The target is lectoxin-Lio3, a C-type lectin from the snake Erythrolamprus poecilogyrus.

Target sequence, possibly one domain of the protein: NQNCPSGWFPHNISCYKLFTERKNWDQAQRTCMEEQENGQLASITDADTAVKLSNKLSGNWNFFDIWFGLSLSKTRGFWLWPDGSMVTFTNWGKGEPNNFWDMESCAALTAASGYLSWNDKNCGLLHYFICQTQSRGG

Starting design, a 90-residue minibinder: MSEYVRQALAEYAKMASEALQSQDVVEAMTVLEETKDFIRAYDPDSPQLLEGVEELTPEERAALEALKVLVPELERRVERLKQRQRERQQ

This is the structural model for those sequences.
């Protein structure tokens, strides 16, 4: 909707923005938090959001994977969104997740799939990233 | 033929070739993983081939095969860089 900060696009009660700087997952999350109040790497909790983001992100020159907010908590043993909630909707690519590295499992939207499918990655890899913020009262 | 596939083949070949010369393990690992993701999605012989991918032209197939040859070279490069990083941290 029209209630998003400049350069952010709306979907449901949230606003999203692609950042085209390559950062590791932790750096990307910090950037999202610094850019907007209540900013975070994006959560993708339903199919409509997955499709909306895939369509918006499949624009020009999309050869780089894109971090989003999903990471494996080593203390809990579960994949979690940045707010600590557990994953119910998933869009893993064929054979994913398949990374066996503790502490280094984060998820990215793959350029090859048009940013629809998820792949687990070493969190230290350098990817573009998509931030989310919520509207007031969010 | 998808314009994306032709452009992606050229871009991944360029990035993989550059990564073979990189001294930065994280950059090399990133390119390796992105290249492997692309190959898995578009190689007709891949069990992870995306649905609906158009048949590659002969030129695209040759470019894909050349890119597949770079992958094990880049894997070896990444392993060497990881070893240097481990040695520096000891």
């Amino acid at each position: 909707n029209q209630n998003c900060p400049s350069g952010w696009f709306p979907h449901n009660i949230s606003c999203y923005k692609l950042f085209t700087e390559r950062k590791n997952w932790d750096q990307a999350q910090r950037t999202c938090m610094e850019e907007q109040e209540n900013g975070q790497l994006a959560s993708i909790t339903d199919a409509d959001t997955a499709v909306k983001l895939s369509n918006k992100l499949s624009g020009n020159w999309n050869f780089f994977d894109i971090w989003f907010g999903l990471s494996l908590s080593k203390t809990r043993g579960f994949w979690l969104w940045p707010d600590g909630s557990m994953v119910t909707f998933t869009n893993w690519g064929k054979g994913e997740p398949n990374n066996f590295w503790d502490m280094e499992s984060c998820a990215a939207l793959t350029a090859a799939s048009g940013y629809l499918s998820w792949n687990d990655k070493n969190c230290g890899l350098l990817h573009y990233f998509i931030c989310q913020t919520q509207s007031r009262g969010g | 033929m998808s314009e994306y596939v032709r452009q992606a083949l050229a871009e991944y070949a360029k990035m993989a070739s550059e990564a073979l010369q990189s001294q930065d393990v994280v950059e090399a690992m990133t390119v390796l993983e992105e290249t492997k993701d692309f190959i898995r999605a578009y190689d007709p012989d891949s069990p992870q081939l995306l649905e609906g991918v158009e048949e590659l032209t002969p030129e695209e197939r040759a470019a894909l095969e050349a890119l597949k040859v770079l992958v094990p070279e880049l894997e070896r490069r990444v392993e060497r860089l990881k070893q240097r990083q481990r040695e520096r941290q000891q």

The site is mostly loops. It offers aromatic and aliphatic surface at W61, F63, F64, A112, L125 and L126, positive charge at R22, K94 and K121, and negative charge at D65 and E96. The binder meets it with its first two helices and a following loop. Every structure and every change in binding here is predicted, not measured. Each mutant is compared with the parent, meaning the best design so far.

Problem. Does Q48A make this a better binder?

Solution. No, it is predicted to be no different, so the parent stays. In the binder's loop, Q48 rests against target K94 and hydrogen bonds to its backbone. Alanine only grazes K94, while binder Y4 gains contact with target W61. The glutamine's contacts appear dispensable.

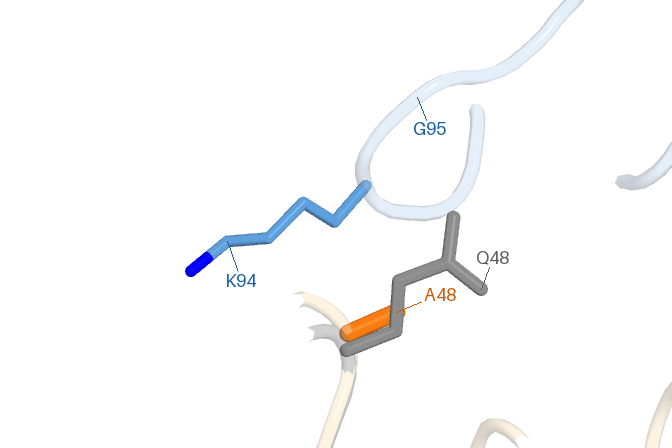
Q48A beside target K94 and G95, with the old side chain gray, the new one orange and target residues blue. Each close-up shows one of several predicted models, with close polar atoms joined by dashes; the text counts only contacts that most of the models share.

Problem. Could you say whether Y42E is a favourable change for binding?

Solution. No, it is predicted to be strongly unfavourable. Y42, on helix 2, lies against target A112 and hydrogen bonds to its backbone, whereas glutamate finds no lasting contact. Elsewhere, binder E34 switches its salt bridge from target R22 to K121, and binder Q48 lets go of K94. A small nonpolar residue like A112 probably suits a ring better than a charge.

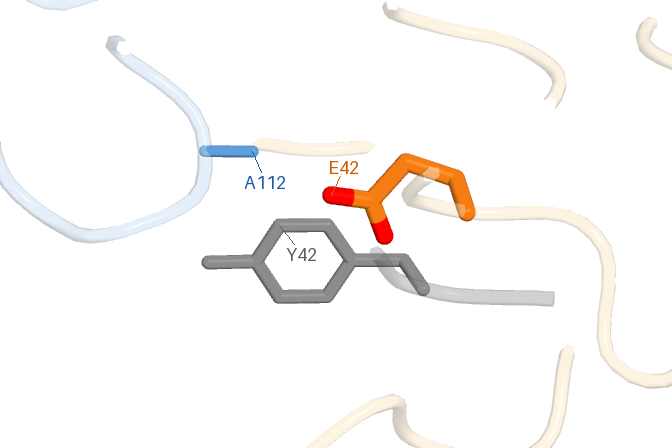
Y42E beside target A112.

Problem. Might L50A be expected to bind more poorly?

Solution. Yes, much poorer binding is expected. Binder L50 sits in the loop and only brushes target A112 and S113, yet with alanine the complex cannot be modelled reliably. Such light contacts do not explain the loss. Perhaps the leucine supports the binder's own structure.

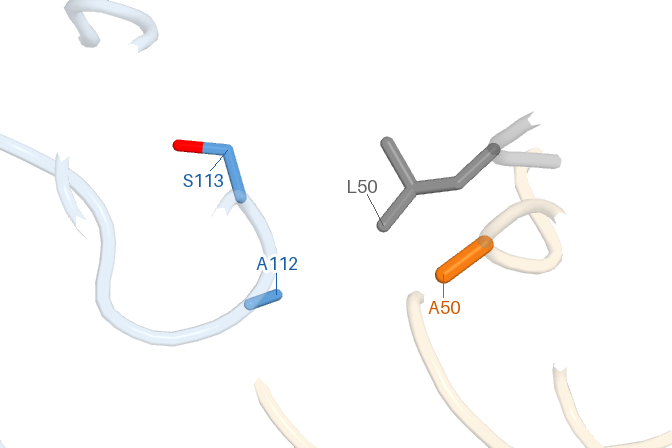
L50A near target A112 and S113.

Problem. We need a binder at least as good as the parent. Does T30Q/F38K clear that bar?

Solution. No, it is predicted to fall far short. Both positions lie on helix 2, where T30 hydrogen bonds to the backbone of target L126 and F38 just reaches target A112. The mutant has no dependable binding arrangement to inspect. A longer side chain at 30 could spoil the fit, or a charge at 38 could disturb hydrophobic packing, but we cannot separate the two.

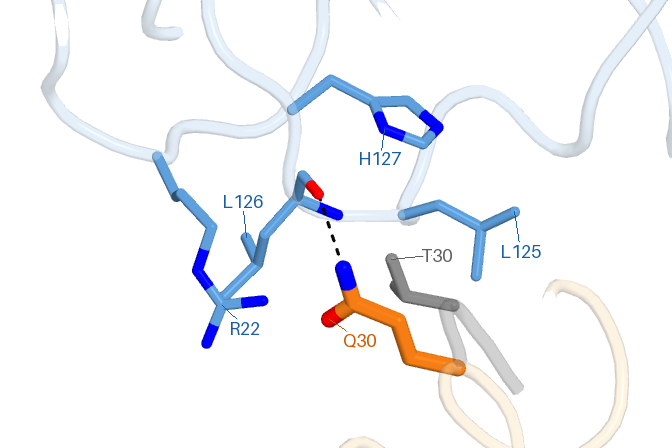
T30Q near target R22, L125, L126 and H127.

Problem. True or false: Q48D would cost the binder some binding.

Solution. True, binding is predicted to be lost. Aspartate gives up the loop glutamine's hydrogen bond and packing at target K94, merely skimming K94 and G95. Binder Q7 also leaves target F63, although Y4 gains W61 and R40 pairs with target E96. Alanine shed the same K94 contacts harmlessly, so the trouble may be the acid itself, near backbone carbonyls and E96.

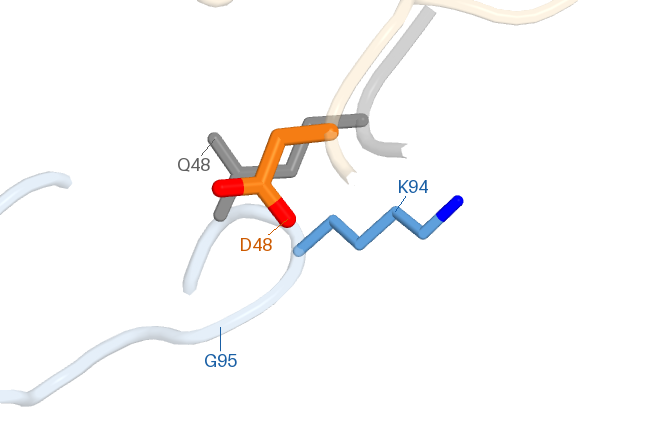
Q48D beside target K94 and G95.

Problem. Does E33D make this a better binder?

Solution. Yes, by prediction it does, and it becomes the parent. On helix 2, E33 leans on target L125. Aspartate keeps that contact and adds packing and a salt bridge with target K121, despite coming near the like charge of target D65. The shorter side chain plausibly holds its carboxylate in a better place for the lysine.

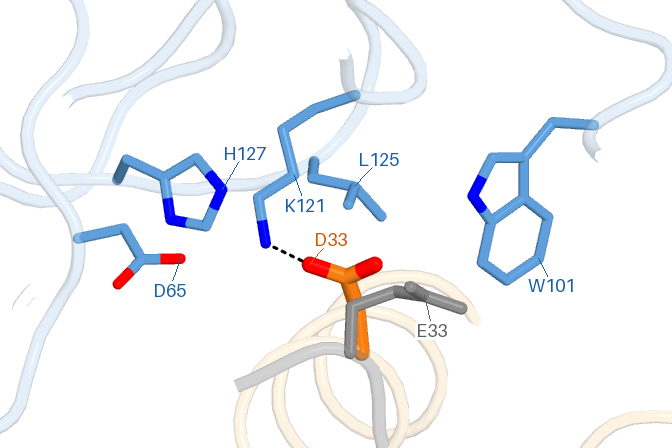
E33D among target D65, W101, K121, L125 and H127.

Problem. Would you call Q23E a favourable change for binding?

Solution. It is predicted to be neutral, neither favourable nor harmful, and is not kept. Position 23 lies in a binder loop, where neither glutamine nor glutamate makes lasting contact with the target. The added charge seems too remote to matter.

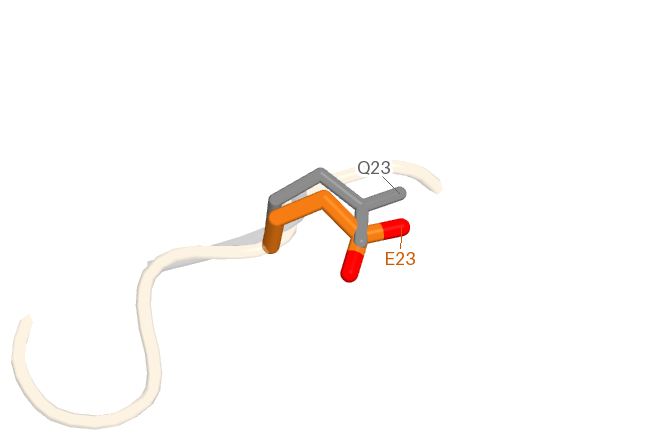
Q23E, with no target residue close enough to be drawn.

Problem. Might E3I/F38L be expected to bind more poorly?

Solution. Yes, poorer binding is expected. E3, on helix 1, lies against target W61, and F38, on helix 2, grazes target A112. Neither replacement keeps hold. Binder L50 settles onto A112, but Y42 loses its hydrogen bond there, and E34 loses its F64 packing and its bond to the D65 backbone. This suggests a wider shift in fit, for which either mutation could be responsible.

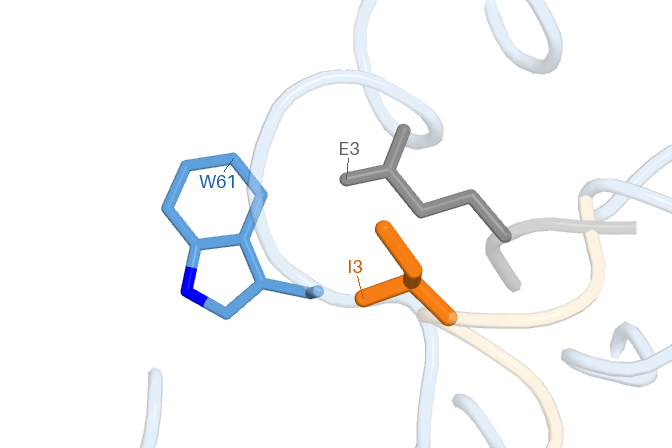
E3I beside target W61.

Problem. Does Y4K meet the standard of binding at least as well as the parent?

Solution. No, it is predicted to fall short. From helix 1, Y4 packs against target F63 and hydrogen bonds to the backbone of A111. Lysine loses both and lies along target W61 instead. A flexible chain is probably a poor substitute for a ring against F63.

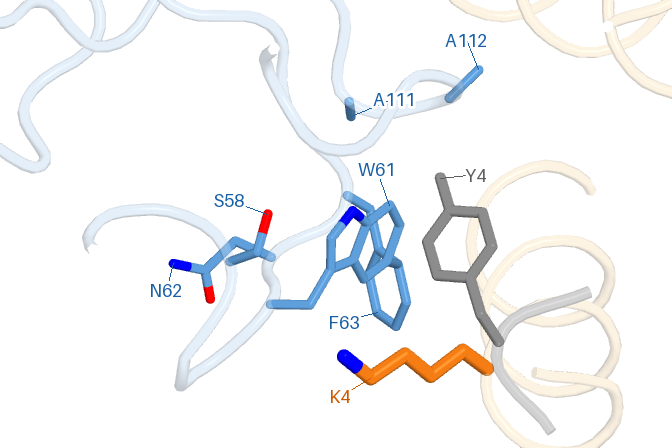
Y4K near target W61, F63, A111 and A112.

Problem. True or false: Y42S would cost the binder some binding.

Solution. True, and the predicted loss is large. Serine keeps a hydroxyl but is too short to reproduce the tyrosine's packing and backbone hydrogen bond at target A112. New contacts from binder T30, P47 and L50, to target L126, K94 and A112 respectively, do not compensate. With both glutamate and serine faring badly, this helix 2 position seems to need tyrosine's reach and bulk.

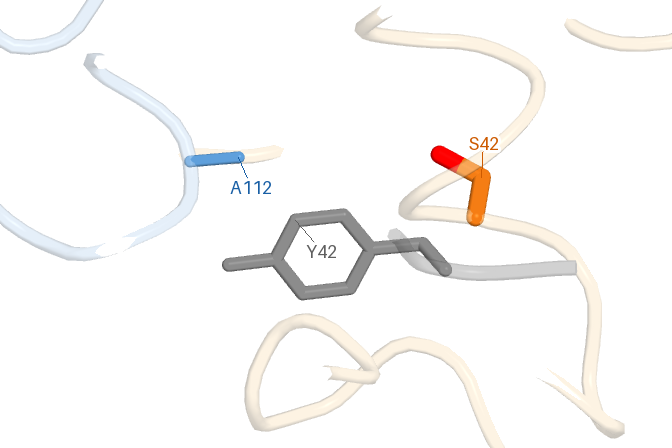
Y42S beside target A112.

Problem. Does L49E make this a better binder?

Solution. No, a worse one is predicted. In the parent, loop residue L49 hardly meets target K94. Glutamate packs against that lysine without forming a salt bridge, and binder T30 gains contact with target L126. These additions do not explain the decline, though the loop may depend on leucine for its shape.

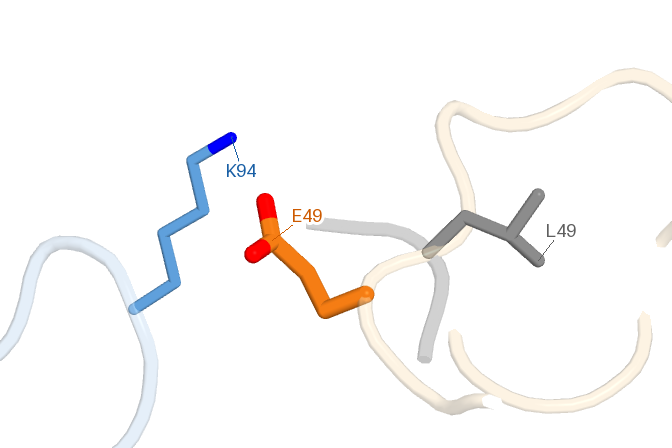
L49E beside target K94.

Problem. Could you say whether Y4E/E34D is favourable for binding?

Solution. No, it is predicted to be unfavourable. On helix 1, E4 abandons the tyrosine's contacts with target F63 and A111 and only brushes W61. On helix 2, E34 has a salt bridge to target R22, packs against F64 and H127, and hydrogen bonds to H127 and the D65 backbone. D34 loses all of this while staying near the negative charge of D65. Binder Q7 also leaves F63, though T30 and L50 gain packing. Either mutation could account for the decline.

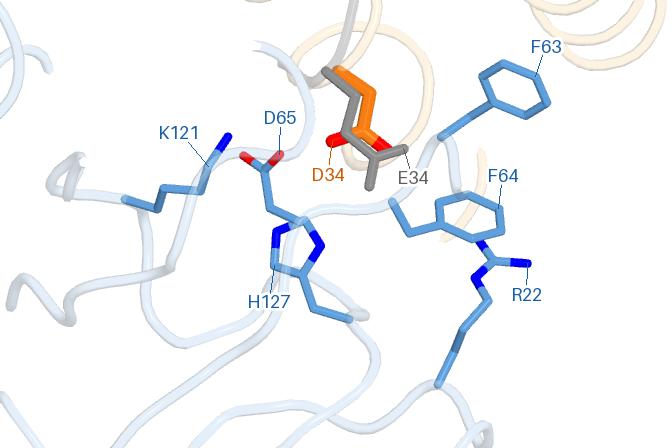
E34D among target R22, F63, F64, D65, K121 and H127.

Problem. Might D37Y be expected to bind more poorly?

Solution. No, predicted binding is similar, and the parent stays. D37, on helix 2, hydrogen bonds to target N119 and pairs with K121, but sits close to the acidic D65. Tyrosine exchanges all that for packing against target T110, A112 and N119, while binder R40 gains a salt bridge to target E96. The gains and losses apparently balance.

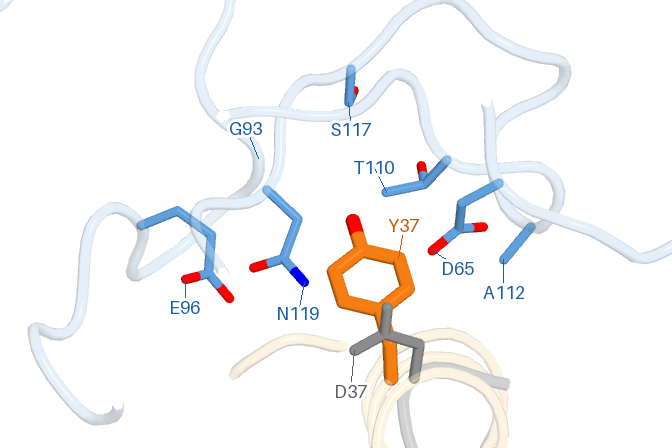
D37Y near target D65, T110, A112 and N119.

Problem. We need a binder at least as good as the parent. Does E34Q/R40K clear that bar?

Solution. Yes, it is predicted to surpass it by far, and both helix 2 mutations pass into the new parent. Q34 keeps glutamate's packing on target F64 and H127, and now packs on D65 too. It hydrogen bonds to the backbones of F63 and D65 and to the side chains of D65 and K121. Its bond to H127 goes, as does the salt bridge to R22, which binder E27 takes over. Binder T30 also gains packing on F64 and L126.

Position 40 merely trades a glancing contact with target N119 for one with N98. The contacts point to Q34, whose neutral amide removes repulsion from D65 and can both donate and accept hydrogen bonds, but neither mutation is tested alone.

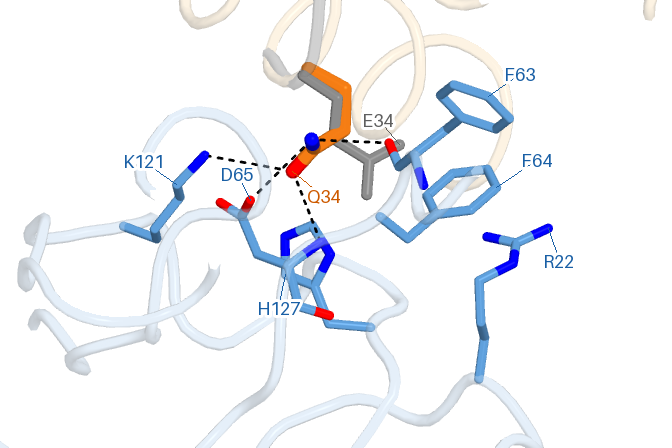
E34Q among target R22, F63, F64, D65, K121 and H127.

Problem. True or false: Y4S would cost the binder some binding.

Solution. True, a loss is predicted. Serine gives up the tyrosine's packing on target F63 and scarcely reaches W61. Around this helix 1 position, binder A8 moves from F63 to W61, M15 gains F63 and F38 gains W61, while Q34 loses its bond to the D65 backbone. Every replacement tried at position 4 loses contact with F63, which suggests that the ring helps seat the helix.

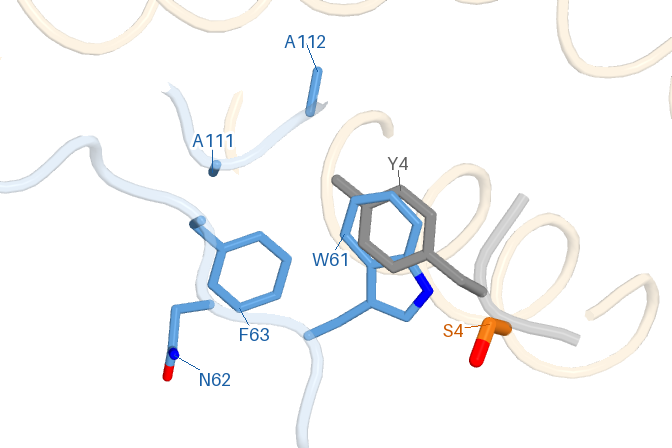
Y4S near target W61, F63, A111 and A112.

Problem. Does D33E/L50F make this a better binder?

Solution. No, it is predicted to be worse, and the parent stays. On helix 2, E33 retains the K121 salt bridge and the packing on target K121 and L125, and escapes the nearby charge of D65. In the loop, F50 presses on target A112 and S113, which leucine only skims. However, binder D37 loses its hydrogen bond to target N119, and P47 and Q48 lose theirs to K94. The larger ring may displace the loop, though the mutations cannot be separated. Since glutamate reaches K121 here, that salt bridge alone may not explain aspartate's earlier advantage.

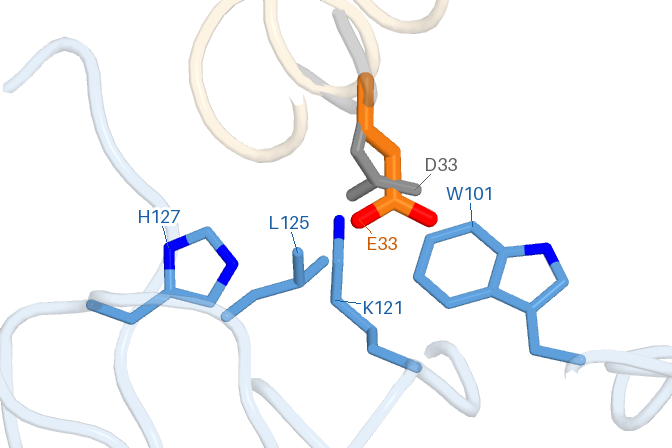
D33E beside target W101, K121, L125 and H127.

The best design overall carries E33D/E34Q/R40K. It is predicted to bind far better than the starting design, and its interface is modelled with confidence.

Final sequence: MSEYVRQALAEYAKMASEALQSQDVVEAMTVLDQTKDFIKAYDPDSPQLLEGVEELTPEERAALEALKVLVPELERRVERLKQRQRERQQ

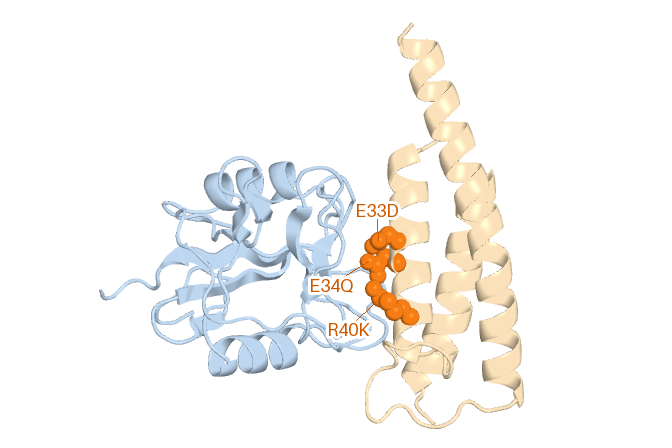
The final complex, with the target pale blue, the binder pale orange and the side chains that differ from the start as orange spheres.

What does this target want from a binder? The predictions favor tyrosine at binder position 4, covering target F63 together with A8, E11 and Y12, and tyrosine at 42, packing and hydrogen bonding at target A112. Binder V26, M29 and T30 cover target L125 and L126 in the final model. Around target D65 and K121, the favored arrangement is a short acid at 33 and a neutral amide at 34, the latter tested only alongside K40, with binder E27 pairing with target R22.

There is predicted room for glutamate at 23, tyrosine at 37 and alanine at 48. The models argue against small or charged replacements for the tyrosines at 4 and 42, against acids at 48 and 49, and against trimming L50. More tentatively, they favor keeping F38, since both mutants that replace it fare worse, each with a second mutation. Leucines 49 and 50 appear worth keeping even though they make little contact with the target.